# Shaping a minibinder against a nuclear transport factor 2 family protein

The target, a nuclear transport factor 2 family protein from Bacteroidota: MKKLFTILFLSITTIALAQTDHEQIKTTINQVFDGMRKNDTTLIRQVLYPSCFLKSIIKDKNGEVKLQEDPISGWLKSVGTKREGVVLDERLTAYDIKIDGEMAIAWTPYEFYINDKFNHCGVDVFTLIKTDKGWKIAGIVDTRRKENCK

The starting design, a 94-residue minibinder: SEEYAEEFEAEVEFASLYEEEDAEYFGQQAQEAYELYQQALAEGNEELAEEYRRLYYSYLIYSLAVIAYYYYKDDEEALEEYVAIAAVLYEKAQ

The site spanned helix, strand and loop. The binder's first helix lay against target Ser78, Arg83 and Leu88, while the following loop and second helix reached target Ile114, Lys117, Asn119, Arg144 and Lys146. Its third helix covered the target loop from Arg83 to Val86.

All structures and outcomes here were computed from models of the interface, and none was measured. Each variant was made from, and compared with, the best design so far, called the incumbent.

## The target's Glu84 and the binder's second helix

E51K was predicted to give a stronger binder, and it became the incumbent. Binder Glu51, on the third helix, had no stable partner, whereas lysine grazed target Glu84. With so little contact, the gain may have come from replacing a negative charge with a positive one near that acid.

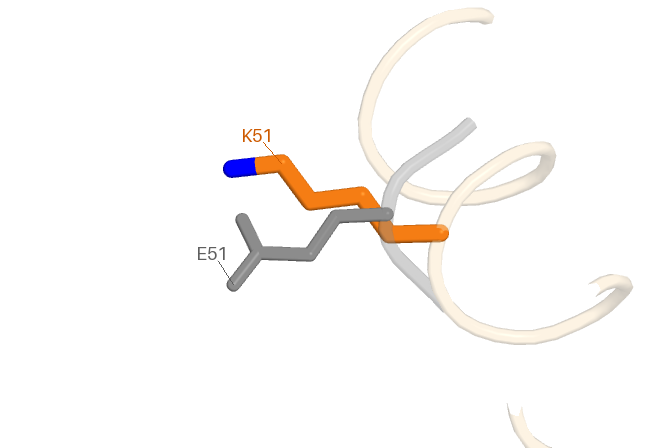
E51K, with the old side chain gray and the new one orange; target residues, blue in close-ups, are too distant to appear here. Dashes in these pictures mark polar contacts in a single prediction; some don't hold up in repeat predictions, and the text doesn't count them.

Relative to the incumbent, D22L made a far poorer binder in the prediction. Binder Asp22 had hydrogen-bonded to target Asn119, but leucine cannot do this with its side chain and rested against target Ile114 instead. Although binder Glu19 gained contact with Asn119, target Arg144 lost both its salt bridge to Glu19 and its backbone hydrogen bond with binder Tyr18. New packing apparently could not replace this polar network.

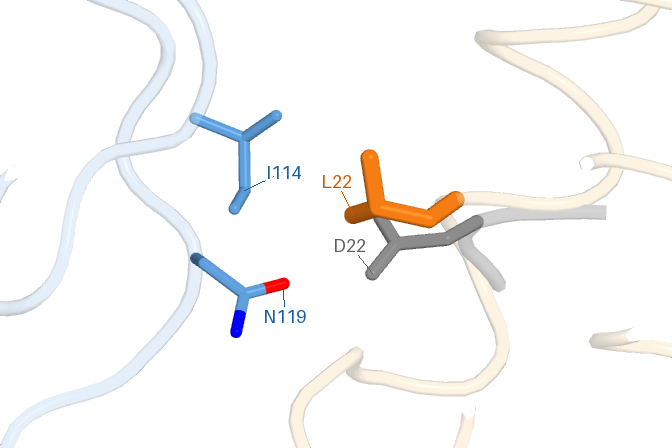
D22L, shown with target Ile114 and Asn119.

The predicted affinity with Y25E roughly equalled that of the incumbent, which stayed. Binder Tyr25 had hydrogen-bonded to target Asn115 and leaned on target Lys117, with which glutamate formed a salt bridge. The binder shifted, gaining contacts along target Ile114, Lys117 and Asn119 but losing backbone hydrogen bonds to target Arg144, so gains and losses may have cancelled.

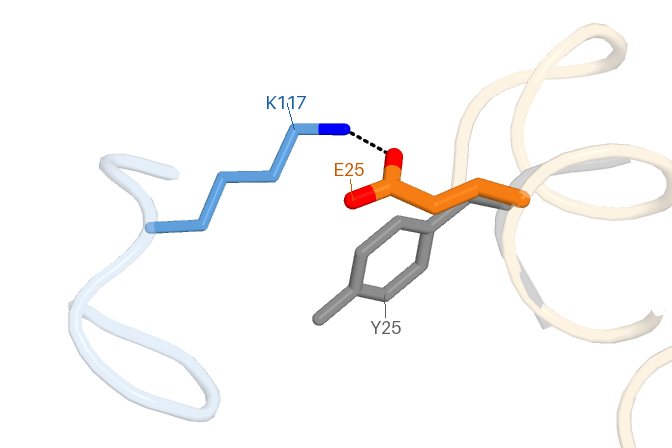
Y25E beside target Lys117, with the old binder overlaid on the new pose.

## The charged edges of the site

A10E/E21D improved computed binding, and both edits were carried forward. On the binder's first helix, Ala10 had brushed target Arg83, and glutamate lightly touched target Lys77 as well, placing an acid near two basic groups. At binder position 21, the shorter aspartate preserved the salt bridge to target Lys146. Neither edit was tested alone, so neither could be given the credit.

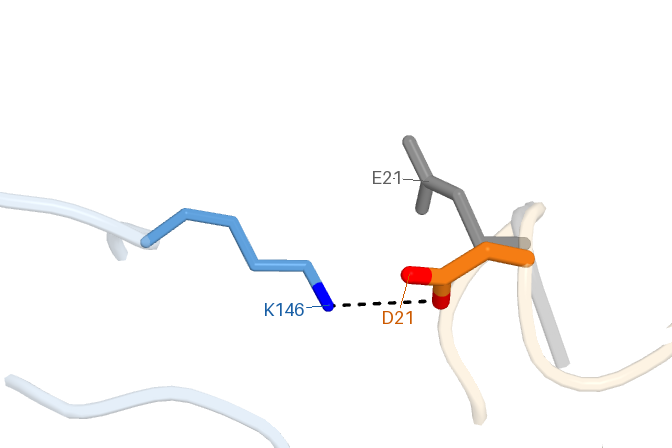
E21D, shown with target Lys146.

For predicted binding, L55Y was harmful and was dropped. Binder Leu55 had sat against target Glu84, and tyrosine extended that contact to target Gly85. The contacts did not explain the loss, but they showed that touching more of the target need not help.

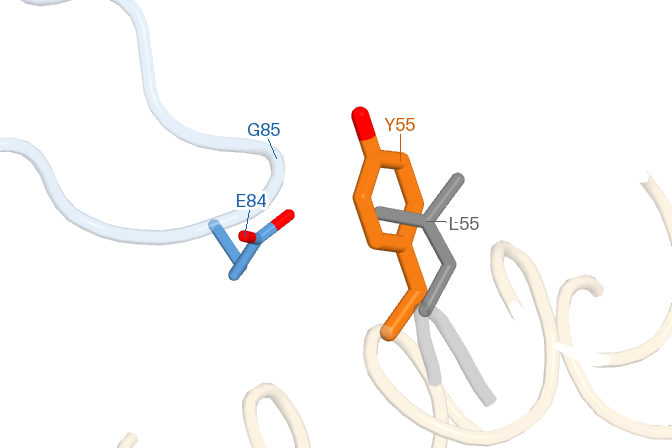
L55Y, shown with target Glu84 and Gly85.

Adding S16K was expected to make binding tighter, and the edit joined the incumbent. Binder Ser16 had made a backbone hydrogen bond to target Arg144. Lysine kept it and added a salt bridge to target Asp70, probably helping because its long, positive side chain reached a new partner without sacrificing the old one.

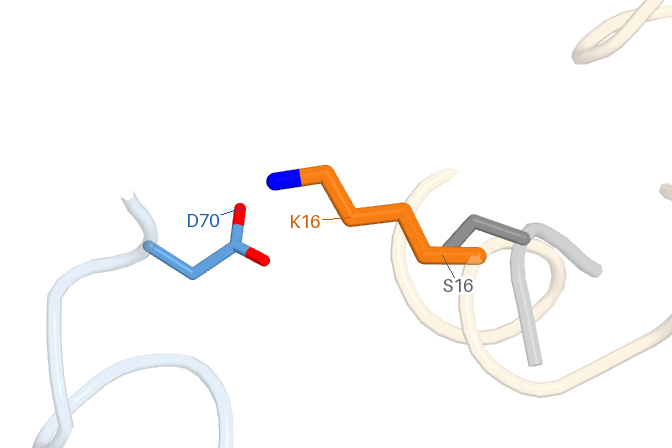
S16K, shown with target Asp70.

## The patch around target Leu88 and the binder's second helix

As a variant of the incumbent, F14E was modelled as a far weaker binder. Binder Phe14 had nestled against target Ser78, Arg83 and Leu88. Glutamate still touched the first two and formed a salt bridge with Arg83, but it lost Leu88, and binder Lys16 lost its backbone hydrogen bond to target Arg144. A carboxylate is costly to remove from water, which may have outweighed the new ion pair on this partly nonpolar patch.

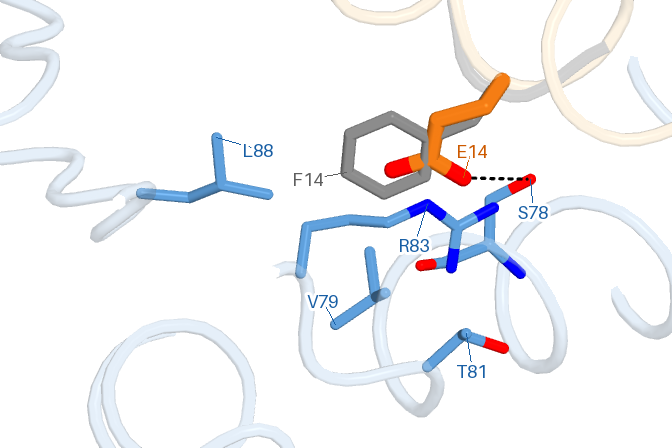
F14E among target Ser78, Val79, Thr81, Arg83 and Leu88.

Compared with the incumbent, D21L gave a poorer predicted binder. Binder Asp21 had paired with target Lys146, whereas leucine found no lasting partner. The first helix also traded contacts, with binder Phe14 leaving target Leu88 and touching target Thr81. Since both glutamate and aspartate had bridged to Lys146, the missing negative charge was a likely cause.

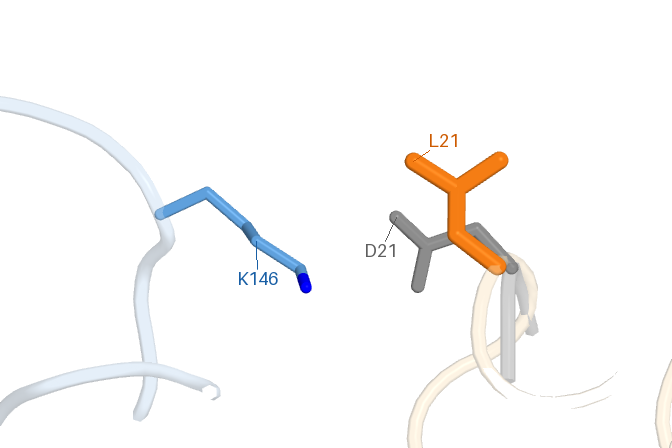
D21L, shown with target Lys146.

The computed affinity conferred by D22T exceeded that of the incumbent, and the edit was kept. Like aspartate, and unlike leucine, threonine hydrogen-bonded to target Asn119. Binder Glu19 gained packing and a backbone hydrogen bond with the same asparagine, and binder Leu17 gained a backbone hydrogen bond to target Arg144. A small, neutral polar group seemed to let this stretch settle more closely.

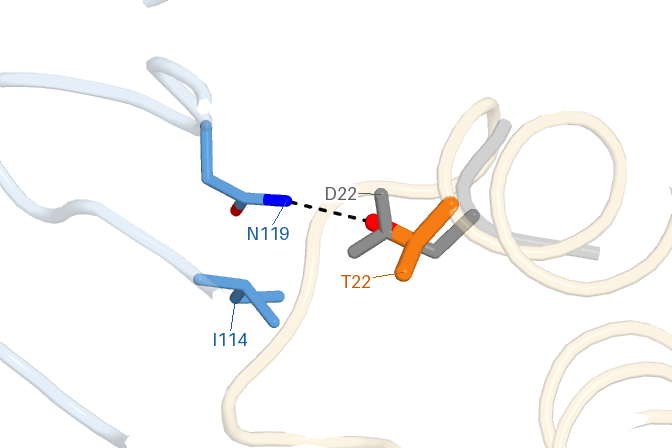
D22T, shown with target Ile114 and Asn119.

## The binder's first and third helices

F14G/Y70H had little effect on predicted binding and was not adopted. Glycine, lacking the ring of binder Phe14, only skimmed target Ser78 and Arg83, and histidine lost the faint contact of binder Tyr70 with target Arg144. Binder Tyr18 also lost its backbone hydrogen bond to Arg144. However, binder Leu17 now lay against target Ser78 and Val79, and binder Glu10 against target Lys77, perhaps compensating for the ring.

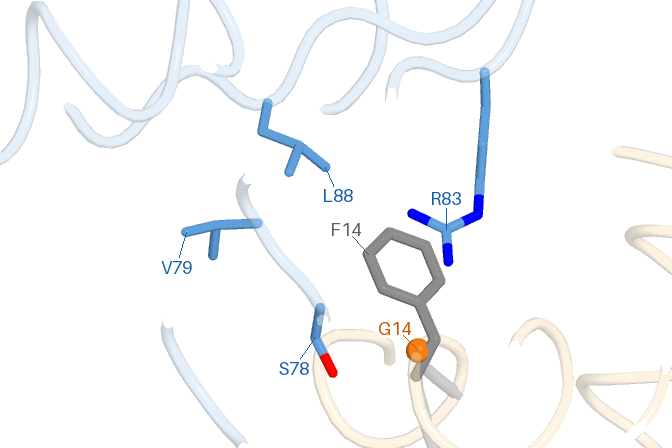
F14G among target Ser78, Val79, Arg83 and Leu88.

F14E, now tried on the incumbent carrying Thr22, was detrimental to modelled binding. The contacts of binder Phe14 with target Ser78, Arg83 and Leu88 vanished, glutamate made no stable replacements, and the binder docked differently. Because glycine had been tolerated, at least alongside Y70H, introducing an acid seemed more damaging than removing the ring.

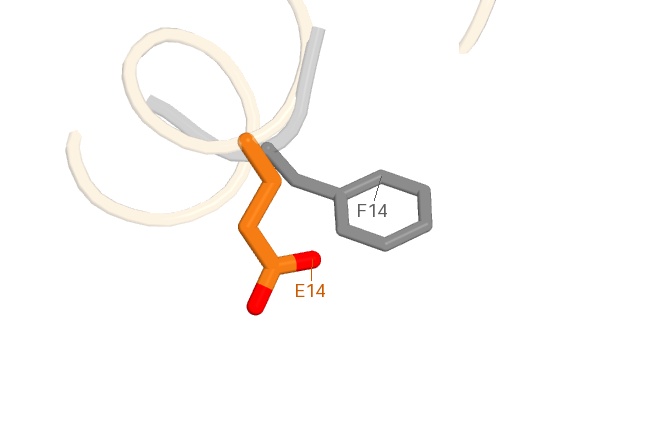
F14E, with the old binder overlaid on the new pose and no target residue near enough to draw.

Adding L17E was predicted to make binding weaker. Binder position 17 kept its backbone hydrogen bond to target Arg144, but now held a negative charge close to target Asp70. That repulsion plausibly outweighed new packing by binder Tyr18 and Phe26 against target Phe112 and Ile114, respectively. Binder Glu19 also lost its packing against Arg144.

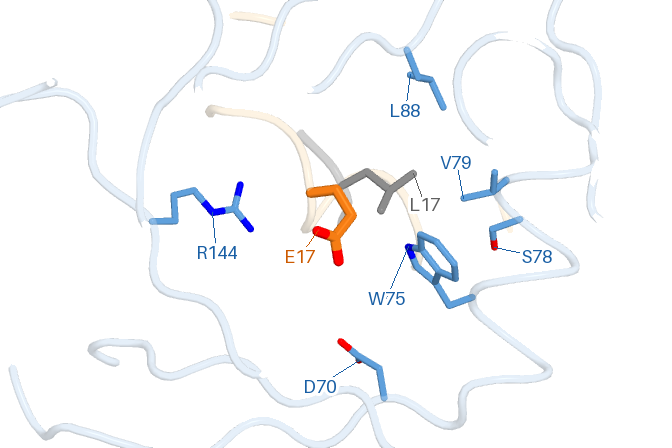
L17E among target Asp70, Trp75, Ser78, Val79, Leu88 and Arg144.

Y70F was computed to be about as effective a binder as the incumbent, which remained. Removing the hydroxyl from binder Tyr70 ended its glancing contact with target Arg144. Binder Glu19 lost packing against that arginine and a backbone hydrogen bond to target Asn119. The contacts did not reveal why these losses cost so little.

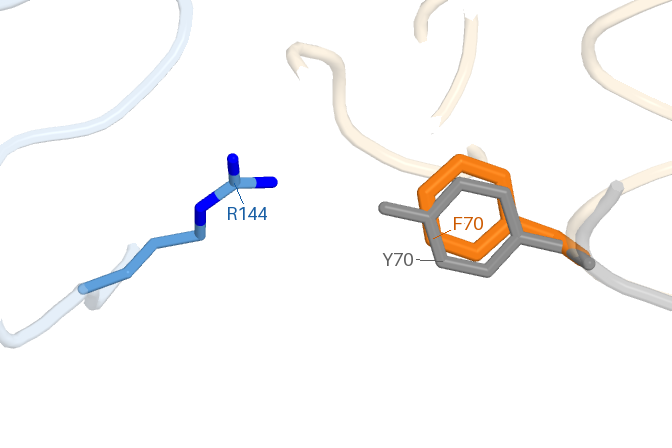
Y70F, shown with target Arg144.

Relative to the incumbent, L17E/Y62L made a poorer binder in the model. Binder Leu17 had made a backbone hydrogen bond to target Arg144, while binder Tyr62 had lain across target Arg83 and Val86 and hydrogen-bonded to the backbone of target Glu84. Neither replacement held a contact, and the binder sat differently on the target. Since L17E had been unfavorable alone, the part played by Y62L remained uncertain.

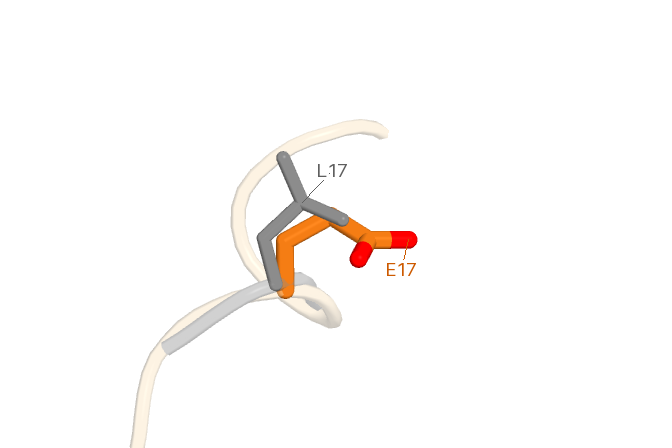
L17E, with the old binder superimposed on the new pose and no target residue within drawing range.

## The rim of the interface and beyond

The predicted affinity with Y25D about matched that of the incumbent, so tyrosine stayed. Aspartate gave up the hydrogen bond from binder Tyr25 to target Asn115, but remained against target Lys117 and added a salt bridge to it. Elsewhere, binder Leu17 and Tyr18 gained contacts, while binder Glu11 lost packing against target Arg83. As with glutamate at this position, the exchange appeared even.

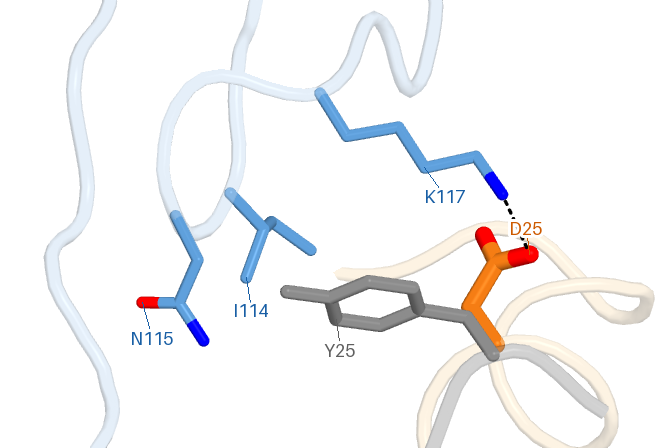
Y25D, shown with target Ile114, Asn115 and Lys117.

K51R left computed binding essentially unchanged, and lysine was retained. Neither binder Lys51 nor the arginine held a persistent target contact. This fitted the idea that charge mattered more than shape at this position.

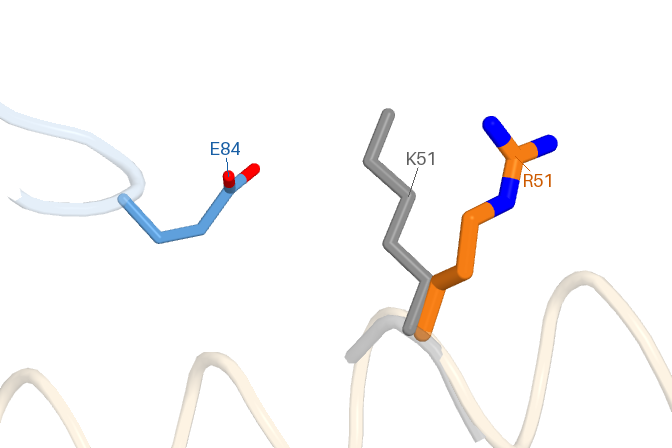
K51R, shown with target Glu84.

For predicted binding, E80A was inconsequential and was not kept. Binder Glu80, on the fourth helix, had no stable contact with the target, and neither did alanine, so there was presumably little to gain or lose.

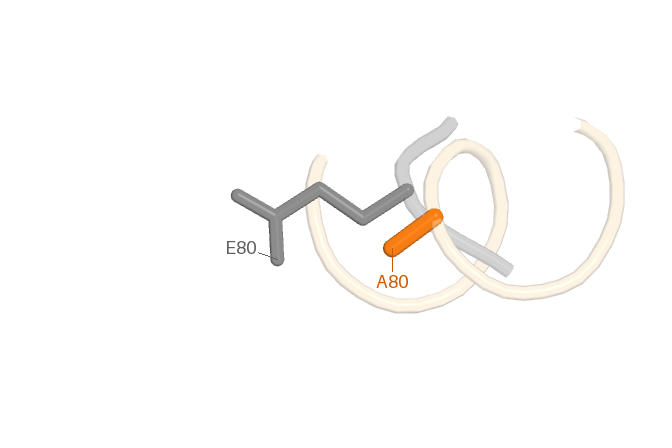
E80A, with no target residue close enough to draw.

## The whole interface

The overall best design carried A10E/S16K/E21D/D22T/E51K. It was predicted to bind far better than the starting design, and its interface was modelled with confidence.

Its sequence: SEEYAEEFEEEVEFAKLYEEDTAEYFGQQAQEAYELYQQALAEGNEELAEKYRRLYYSYLIYSLAVIAYYYYKDDEEALEEYVAIAAVLYEKAQ

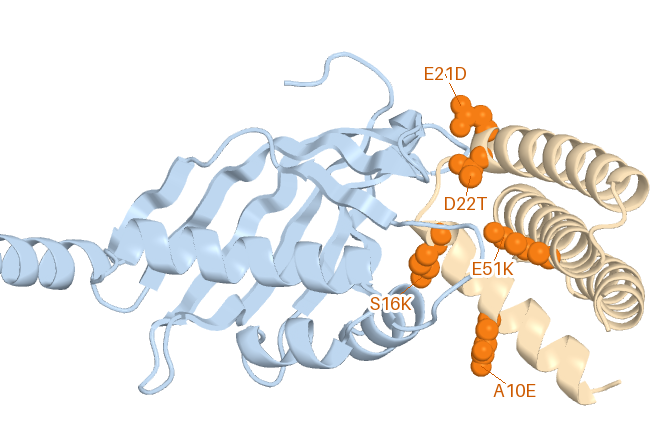
The final complex, with the target pale blue, the binder pale orange and side chains that differ from the start as orange spheres.

The predictions favored a binder that complemented the target's charges. Binder Glu10, Glu11, Glu19 and Asp21 paired with target Lys77, Arg83, Arg144 and Lys146, respectively. Binder Lys16 met target Asp70, and either lysine or arginine suited binder position 51. A small hydrogen-bonding side chain at binder position 22, threonine being the best tried, engaged target Asn119, while binder residues 16 to 18 made backbone hydrogen bonds to target Arg144.

Binder Phe14 and Tyr18 supplied packing around target Leu88, and binder Phe26, Leu55, Tyr59 and Tyr62 covered the target loop from Arg83 to Val86. Binder position 25 accepted tyrosine or an acid, and positions 70 and 80 tolerated the replacements tried. The predictions disfavored glutamate at binder positions 14 and 17, leucine in place of the polar residues at 21 and 22, and the bulkier tyrosine at 55.